Scientist: The target is a NIPSNAP domain-containing protein from Stappiaceae: MITCYIKYEIEPAKLNEFEEYARMWIPLVEKFGGTHHGYYLPHESPSDLAVCLFSFPSLADYEAYRAKSMEDADCQKAFRFAEETACIRRYDRHFLRPVT

The starting nanobody, numbered sequentially along its chain, is: QVQLQESGGGLVQAGGSLRLSCAVSGSVYSIDRQGWYRQAPGKQREFVASIFTGGIRFYRDSVKGRFTISRDNAKNTVYLQMNSLKPEDTAVYYCNASIDFLGGPGGEDLYWGQGTQVTVSS

The two are predicted to dock like this:
């Protein structure tokens, strides 16, 4: 089991758009065999911080998901939405080992 | 260590053309996507065009049909051909790239260039 942690720097004026992007993406991770642990938006936090976590059985399963997502029509809608809204300034990814 | 370098900006008359280039240098595993944004003074940065590894392209509606994004995979370089330029296209143009470091340690996945000025005179 591997967990992908993504830290976003979002455009604060586009927080509603980022929330819509997040709603699009939660089921897409699960479509390709992942488990989504949620997106987390600022409440009492810097207004540009968002995070998400999701897991796959292995890094190889994550890589297969990424390749399939590039050709999937629903994923392409989410990619286009993120581009058009410009809601994401930066992001980085970390692959973490869950403690169970 | 990963750097993006824009070139090809300048001053052009309305109706003219420019071609922007953006090269990615440094050690990367792969590039998922490259794109262009622009920012006029006092405005937010806005999307212009992007190209994904599978060849899928997206355009802002106001530039569709006038601008063409393309990529030279061997050089990790993206191009923006801008035709029929209008004064409202005047902005600093920034390229960015979504980088995948799966073969190495985690880190920043979205990189920005320094920008190149495009000025369209009437």
């Amino acid at each position: 089991m591997i967990t992908c942690y993504i830290k976003y720097e979002i455009e604060p004026a586009k927080l509603n758009e980022f929330e819509e992007y997040a709603r699009m993406w939660i089921p897409l991770v699960e479509k390709f065999g992942g488990t989504h642990h949620g997106y987390y938006l600022p409440h009492e936090s810097p207004s540009d911080l968002a995070v998400c976590l999701f897991s796959f059985p292995s890094l190889a399963d994550y890589e297969a998901y990424r390749a399939k997502s590039m050709e999937d029509a629903d994923c392409q809608k989410a990619f286009r939405f993120a581009e058009e809204t410009a809601c994401i300034r930066r992001y980085d990814r970390h692959f973490l080992r869950p403690v169970t | 260590q990963v750097q993006l370098q824009e070139s090809g900006g300048g001053l052009v008359q309305a109706g003219g053309s420019l071609r922007l280039s953006c090269a990615v240098s440094g050690s990367v595993y792969s590039i998922d996507r490259q794109g262009w944004y622009r920012q006029a003074p006092g405005k937010q940065r806005e999307f212009v065009a992007s190209i994904f590894t599978g060849g899928i392209r997206f355009y802002r509606d106001s530039v569709k049909g006038r601008f063409t994004i393309s990529r030279d995979n061997a050089k990790n370089t993206v191009y923006l051909q801008m035709n029929s330029l209008k004064p409202e296209d005047t902005a600093v143009y920034y390229c960015n790239a979504s980088i995948d470091f799966l073969g190495g340690p985690g880190g920043e996945d979205l990189y920005w260039g320094q920008g190149t000025q495009v000025t369209v005179s009437s």

These structures and binding effects are computed estimates that only experiments could confirm.

What happens in the first round, with Phe52His and Phe58Tyr in CDR2?

Colleague: Predicted affinity decreases sharply. Phe52 lay against the target's Phe79, and Phe58 against its Gln76 and Arg80. More polar rings may suit this helical surface less, but the variant has no reliable pose, and either mutation could be responsible. The starting design remains the template.

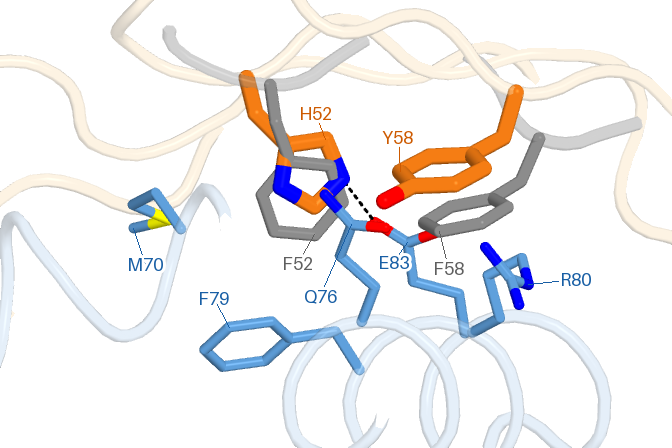
Phe52His and Phe58Tyr near target Gln76, Phe79 and Arg80, with old side chains gray, new ones orange and target residues blue. The close-ups each come from a single predicted structure, whose polar contacts are dashed; a bond that most other predictions lack is treated as absent in the text.

Scientist: What about Phe58Ala with Gly107Phe in CDR3?

Colleague: The predicted effect is strongly negative, and the binder's placement is uncertain. Alanine removes the ring covering target Gln76 and Arg80, while phenylalanine may crowd a spot where glycine only skimmed target residues 92 to 94.

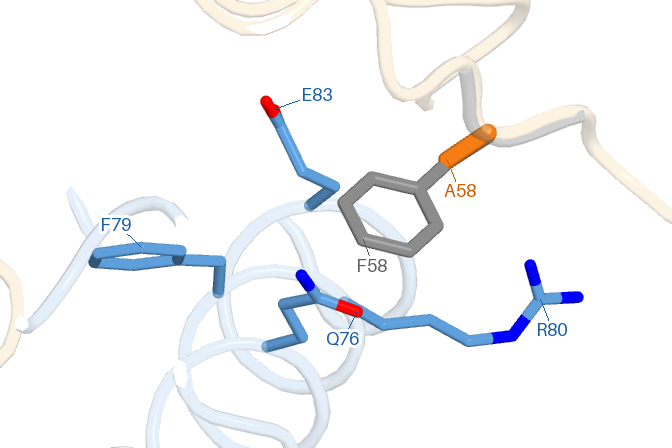
Phe58Ala, overlaid on the earlier pose, near target Gln76, Phe79 and Arg80.

Scientist: And Ser98Met with Asp109Trp, both in CDR3?

Colleague: Computed binding goes far down, with no dependable pose. Ser98 hydrogen-bonded to the target's Tyr91, and Asp109 formed a salt bridge with its Arg93. Two bulky, largely nonpolar replacements may fit poorly along that strand.

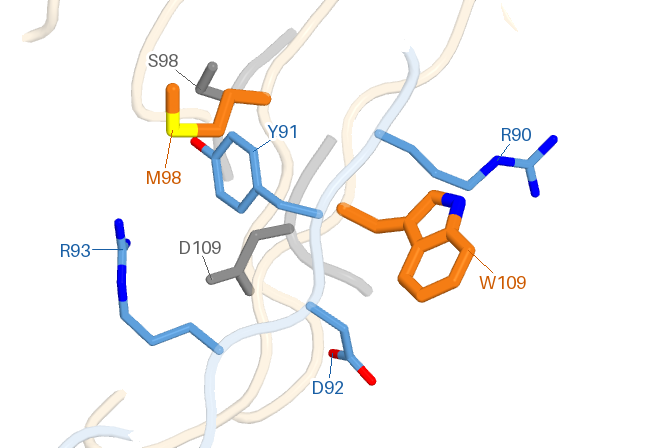
Ser98Met and Asp109Trp beside target Tyr91, Asp92 and Arg93.

Scientist: How do Ser98Asp and Gly104Arg fare?

Colleague: Predicted affinity increases, and this becomes the template. Asp98 keeps the hydrogen bond to target Tyr91 and also packs against it, while binder Ile99 gains a backbone hydrogen bond to target Arg93. A carboxylate is a good partner for a tyrosine hydroxyl. Position 104 has no lasting contact before or after, though arginine could contribute indirectly.

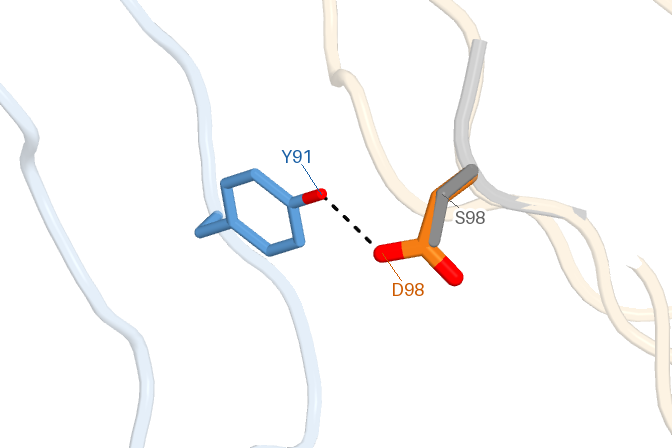
Ser98Asp beside target Tyr91.

Scientist: What does Ser50His do in CDR2?

Colleague: It has a large negative predicted effect and leaves the pose unresolved. Serine hydrogen-bonded to the target's Glu83, which binder Arg33 and Tyr37 also hold. Histidine is probably too big for that cluster.

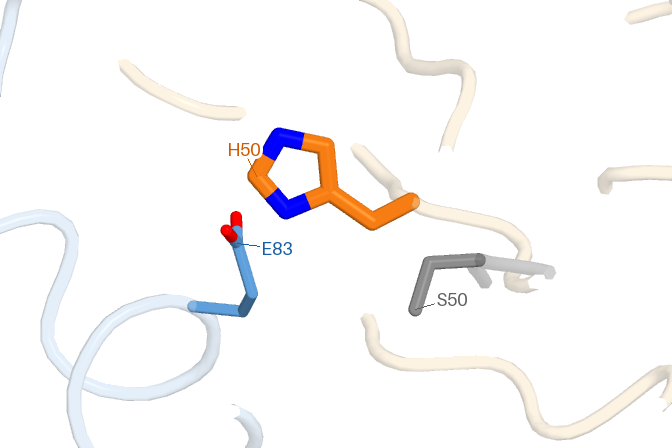
Ser50His beside target Glu83.

Scientist: Suppose we combine Arg33Asn in CDR1 with Glu108Phe in CDR3?

Colleague: Computed binding goes down steeply, and no trustworthy pose emerges. Arg33 paired with target Glu83, and Glu108 with target Arg90. Neutral replacements cannot form either salt bridge, although their separate costs are unknown.

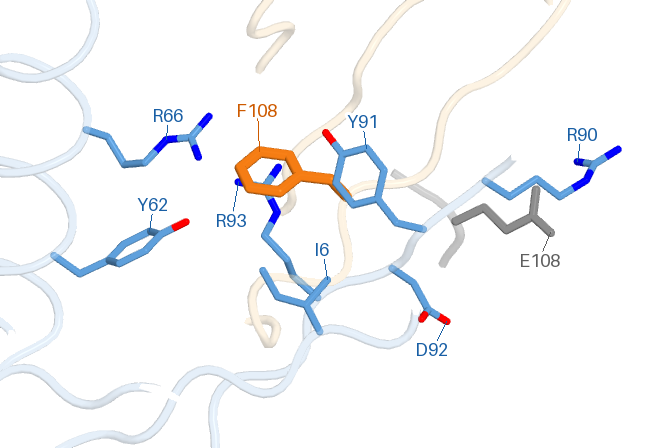
Glu108Phe, overlaid on the earlier pose, near target Arg90, Tyr91 and Arg93.

Scientist: And Asp109Ala alone?

Colleague: The predicted effect is positive, so it joins the template. Alanine gives up the salt bridge and hydrogen bond to target Arg93 but retains packing and backbone pairing with target Tyr91. Binder Asp32 also loses its bridge to Arg93, while binder Gly107 gains a backbone hydrogen bond there. The smaller side chain may let CDR3 settle closer along the strand.

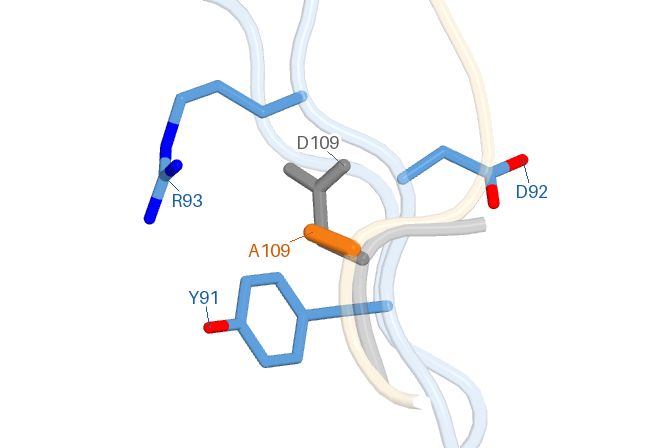
Asp109Ala beside target Tyr91, Asp92 and Arg93.

Scientist: What comes of Ser50Asp with Leu110Asn in CDR3?

Colleague: Predicted affinity decreases greatly, without a credible pose. Aspartate would put a negative charge where serine bonded to target Glu83, and asparagine would replace leucine's nonpolar packing on target Arg90 and Tyr91. Either could hurt.

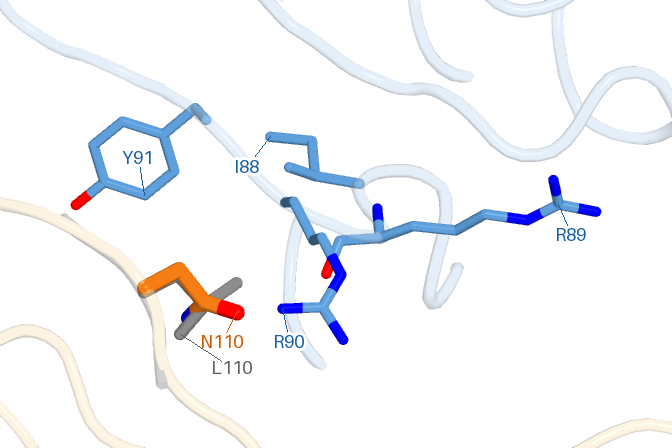
Leu110Asn, overlaid on the earlier pose, near target Arg90 and Tyr91.

Scientist: How about Phe58Asn and Gly107Ser?

Colleague: Computed binding goes down a long way. Asn58 still meets target Arg80 and adds a hydrogen bond to Glu83, but loses the ring's packing on Gln76 and Phe79. Ser107 lacks glycine's backbone bond to target Arg93, and framework Tyr37 loses a hydrogen bond to Glu83. The new bond apparently cannot offset these losses.

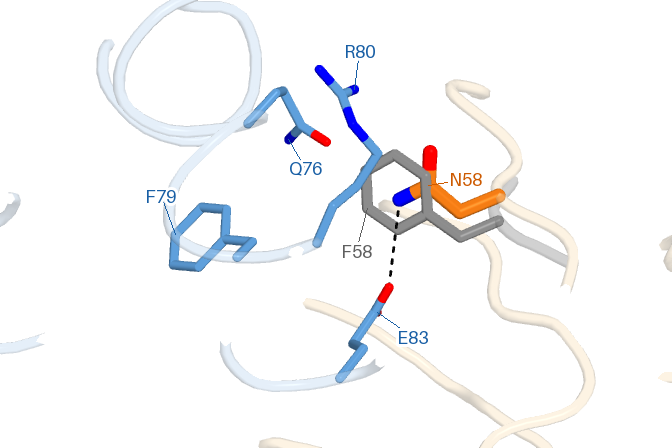
Phe58Asn near target Gln76, Phe79, Arg80 and Glu83.

Scientist: And Gly107Ser with Leu110Val?

Colleague: Here too the predicted effect is strongly negative. Valine still packs against target Arg90 and Tyr91, whereas Ser107 again loses the backbone bond to target Arg93. Glycine may allow a backbone shape that serine resists, though valine's shorter reach could also matter.

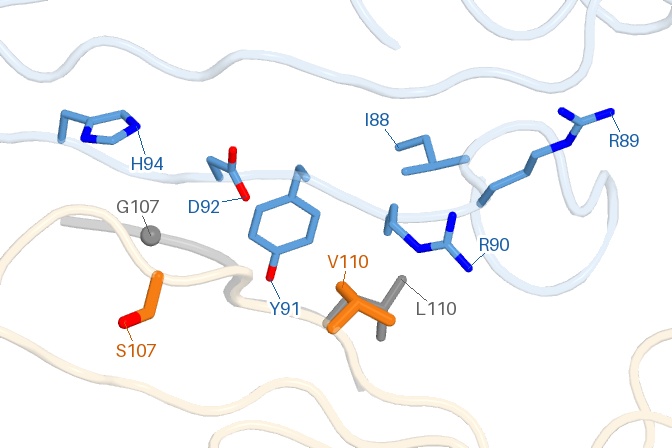
Gly107Ser and Leu110Val along target Arg90, Tyr91 and Asp92.

Scientist: What does Phe52Ile do by itself?

Colleague: It brings a large decrease in predicted affinity. Isoleucine loses the contact with target Phe79 and only grazes Met70 and Gln76. The binder shifts, and its Tyr37 lets go of target Glu83 and Ala86. Hydrophobicity alone seems insufficient, so the flat phenyl ring probably matters.

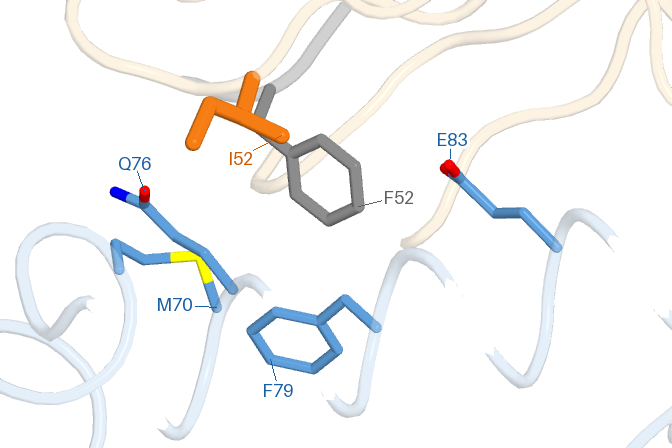
Phe52Ile near target Met70, Gln76 and Phe79.

Scientist: And Asp98Met?

Colleague: Computed binding goes down heavily. Methionine packs against target Tyr91 but loses the hydrogen bond that both serine and aspartate made. The binder moves, separating its Asp32 from target Arg66 and Met70, and its Phe52 from Phe79. A short polar residue here seems to anchor the pose.

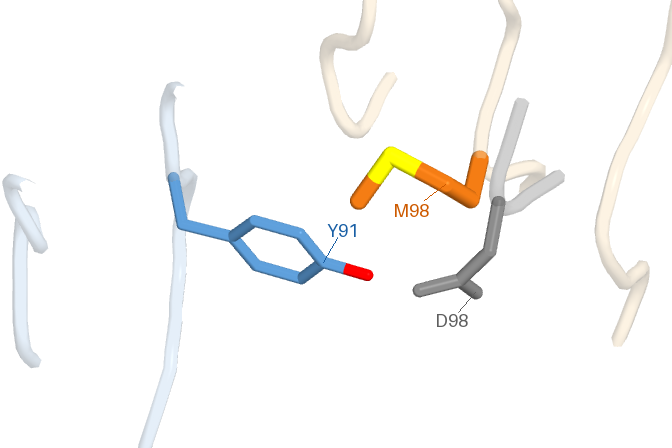
Asp98Met beside target Tyr91.

Scientist: What about Asp32Tyr in CDR1 with Asp100Arg in CDR3?

Colleague: Predicted affinity increases, and both enter the template. Tyr32 trades a salt bridge with target Arg66 for packing on Arg66 and Phe79 and a hydrogen bond to Ser69, while still covering Met70. Asp100 hardly reached the target, but Arg100 pairs with its Glu63. Binder Glu108 leaves target Arg90 for Arg66 and Tyr91, and binder Ala109 loses its backbone bond to Tyr91. Better charge matching and packing could both contribute.

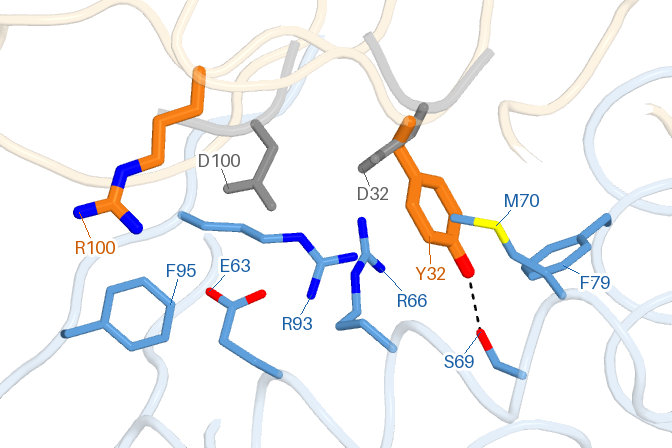
Asp32Tyr and Asp100Arg near target Glu63, Arg66, Ser69, Met70 and Phe79.

Scientist: How do Tyr59Trp in CDR2 and Leu110Phe compare?

Colleague: The predicted effect is negative. Phe110 keeps leucine's packing and its backbone bond to target Tyr91, and extends to Ile88 and Arg89. Trp59, however, loses tyrosine's backbone hydrogen bond to target Arg80. That loss may outweigh the added packing, but neither mutation is isolated.

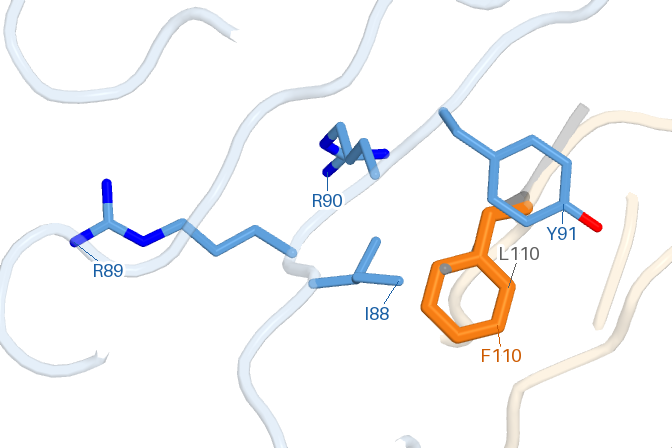
Leu110Phe beside target Ile88, Arg89, Arg90 and Tyr91.

Scientist: And Gly107Ala with Glu108Leu?

Colleague: Computed binding goes down sharply. Ala107 loses the backbone bond to target Arg93. Leu108 keeps its own, but forfeits glutamate's salt bridges to target Arg66 and Arg93 and its hydrogen bond to Tyr91. The pose also shifts, drawing binder Tyr32 off target Ser69 and Phe79. Leucine plausibly suits this basic patch poorly, though alanine may share the cost.

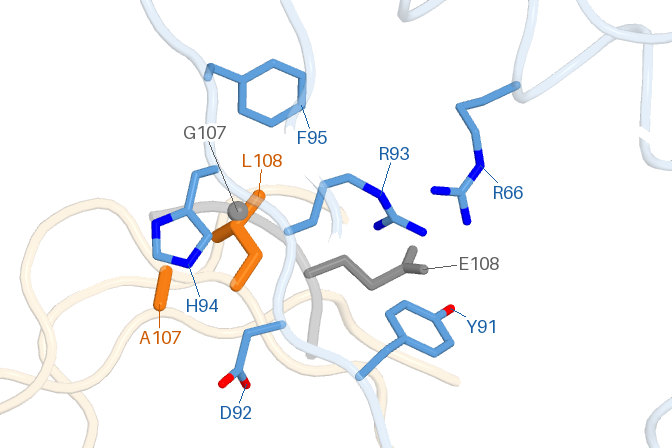
Gly107Ala and Glu108Leu near target Arg66, Tyr91 and Arg93.

Scientist: What happens with Tyr32Gln?

Colleague: Predicted affinity is essentially unchanged, and the template keeps tyrosine. Glutamine gives up the ring's contacts and only brushes target Arg66. Binder Gly107 and Glu108 each lose an interaction with target Arg93, while binder Arg104 gains one. The contacts don't readily explain the tie, but it suggests the earlier gain owed more to Asp100Arg, or to removing Asp32's charge, than to the ring.

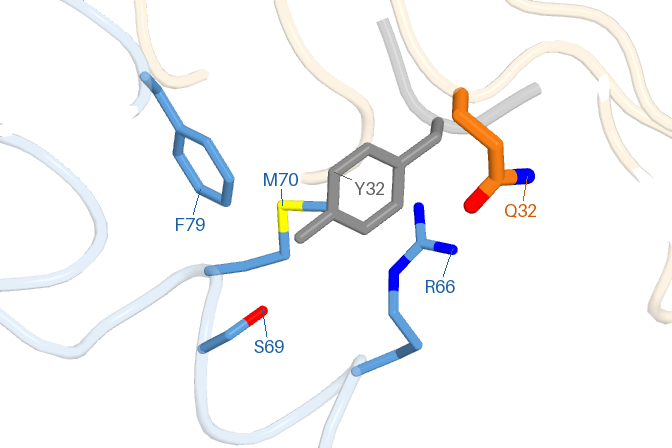
Tyr32Gln near target Arg66, Ser69, Met70 and Phe79.

Scientist: Which design comes out best overall?

Colleague: The one carrying Asp32Tyr, Ser98Asp, Asp100Arg, Gly104Arg and Asp109Ala. Its modelled interface is confident, and its predicted affinity is far above that of the starting design.

Its sequence is: QVQLQESGGGLVQAGGSLRLSCAVSGSVYSIYRQGWYRQAPGKQREFVASIFTGGIRFYRDSVKGRFTISRDNAKNTVYLQMNSLKPEDTAVYYCNADIRFLGRPGGEALYWGQGTQVTVSS

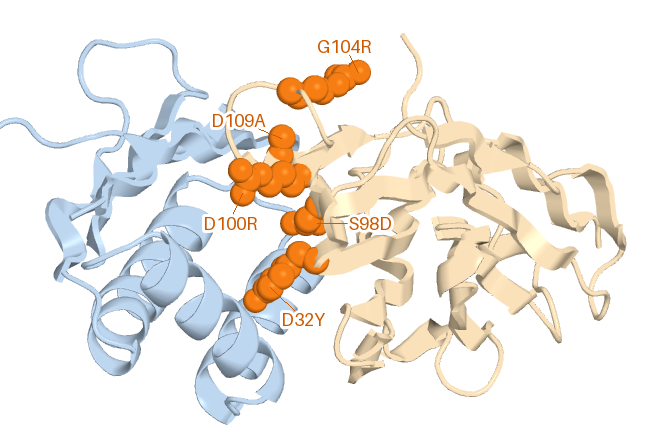
The final complex, with the target pale blue, the binder pale orange and the mutated side chains as orange spheres.

Scientist: So what does this target want from a binder?

Colleague: On the helical side, the predictions favor phenylalanines at binder positions 52 and 58 against target Gln76, Phe79 and Arg80, with the binder's Tyr59 backbone and Asp61 also holding Arg80. Target Glu83 is best served by Arg33, Tyr37 and a small Ser50. Position 32 accepts tyrosine or glutamine.

Along the strand, they favor a short hydrogen-bonding residue at 98 for target Tyr91, a small alanine at 109, and backbone pairing through Gly107, Glu108 and Leu110. Complementary charges fit nearby, with Arg100 facing target Glu63 and Glu108 facing Arg66 and Arg93.

The clearest things to avoid are bulk at 50, losing the ring at 52 and a long nonpolar side chain at 98. Replacing Phe58, Gly107, Glu108 or Leu110 also looks unfavorable, although that evidence comes only from paired mutations.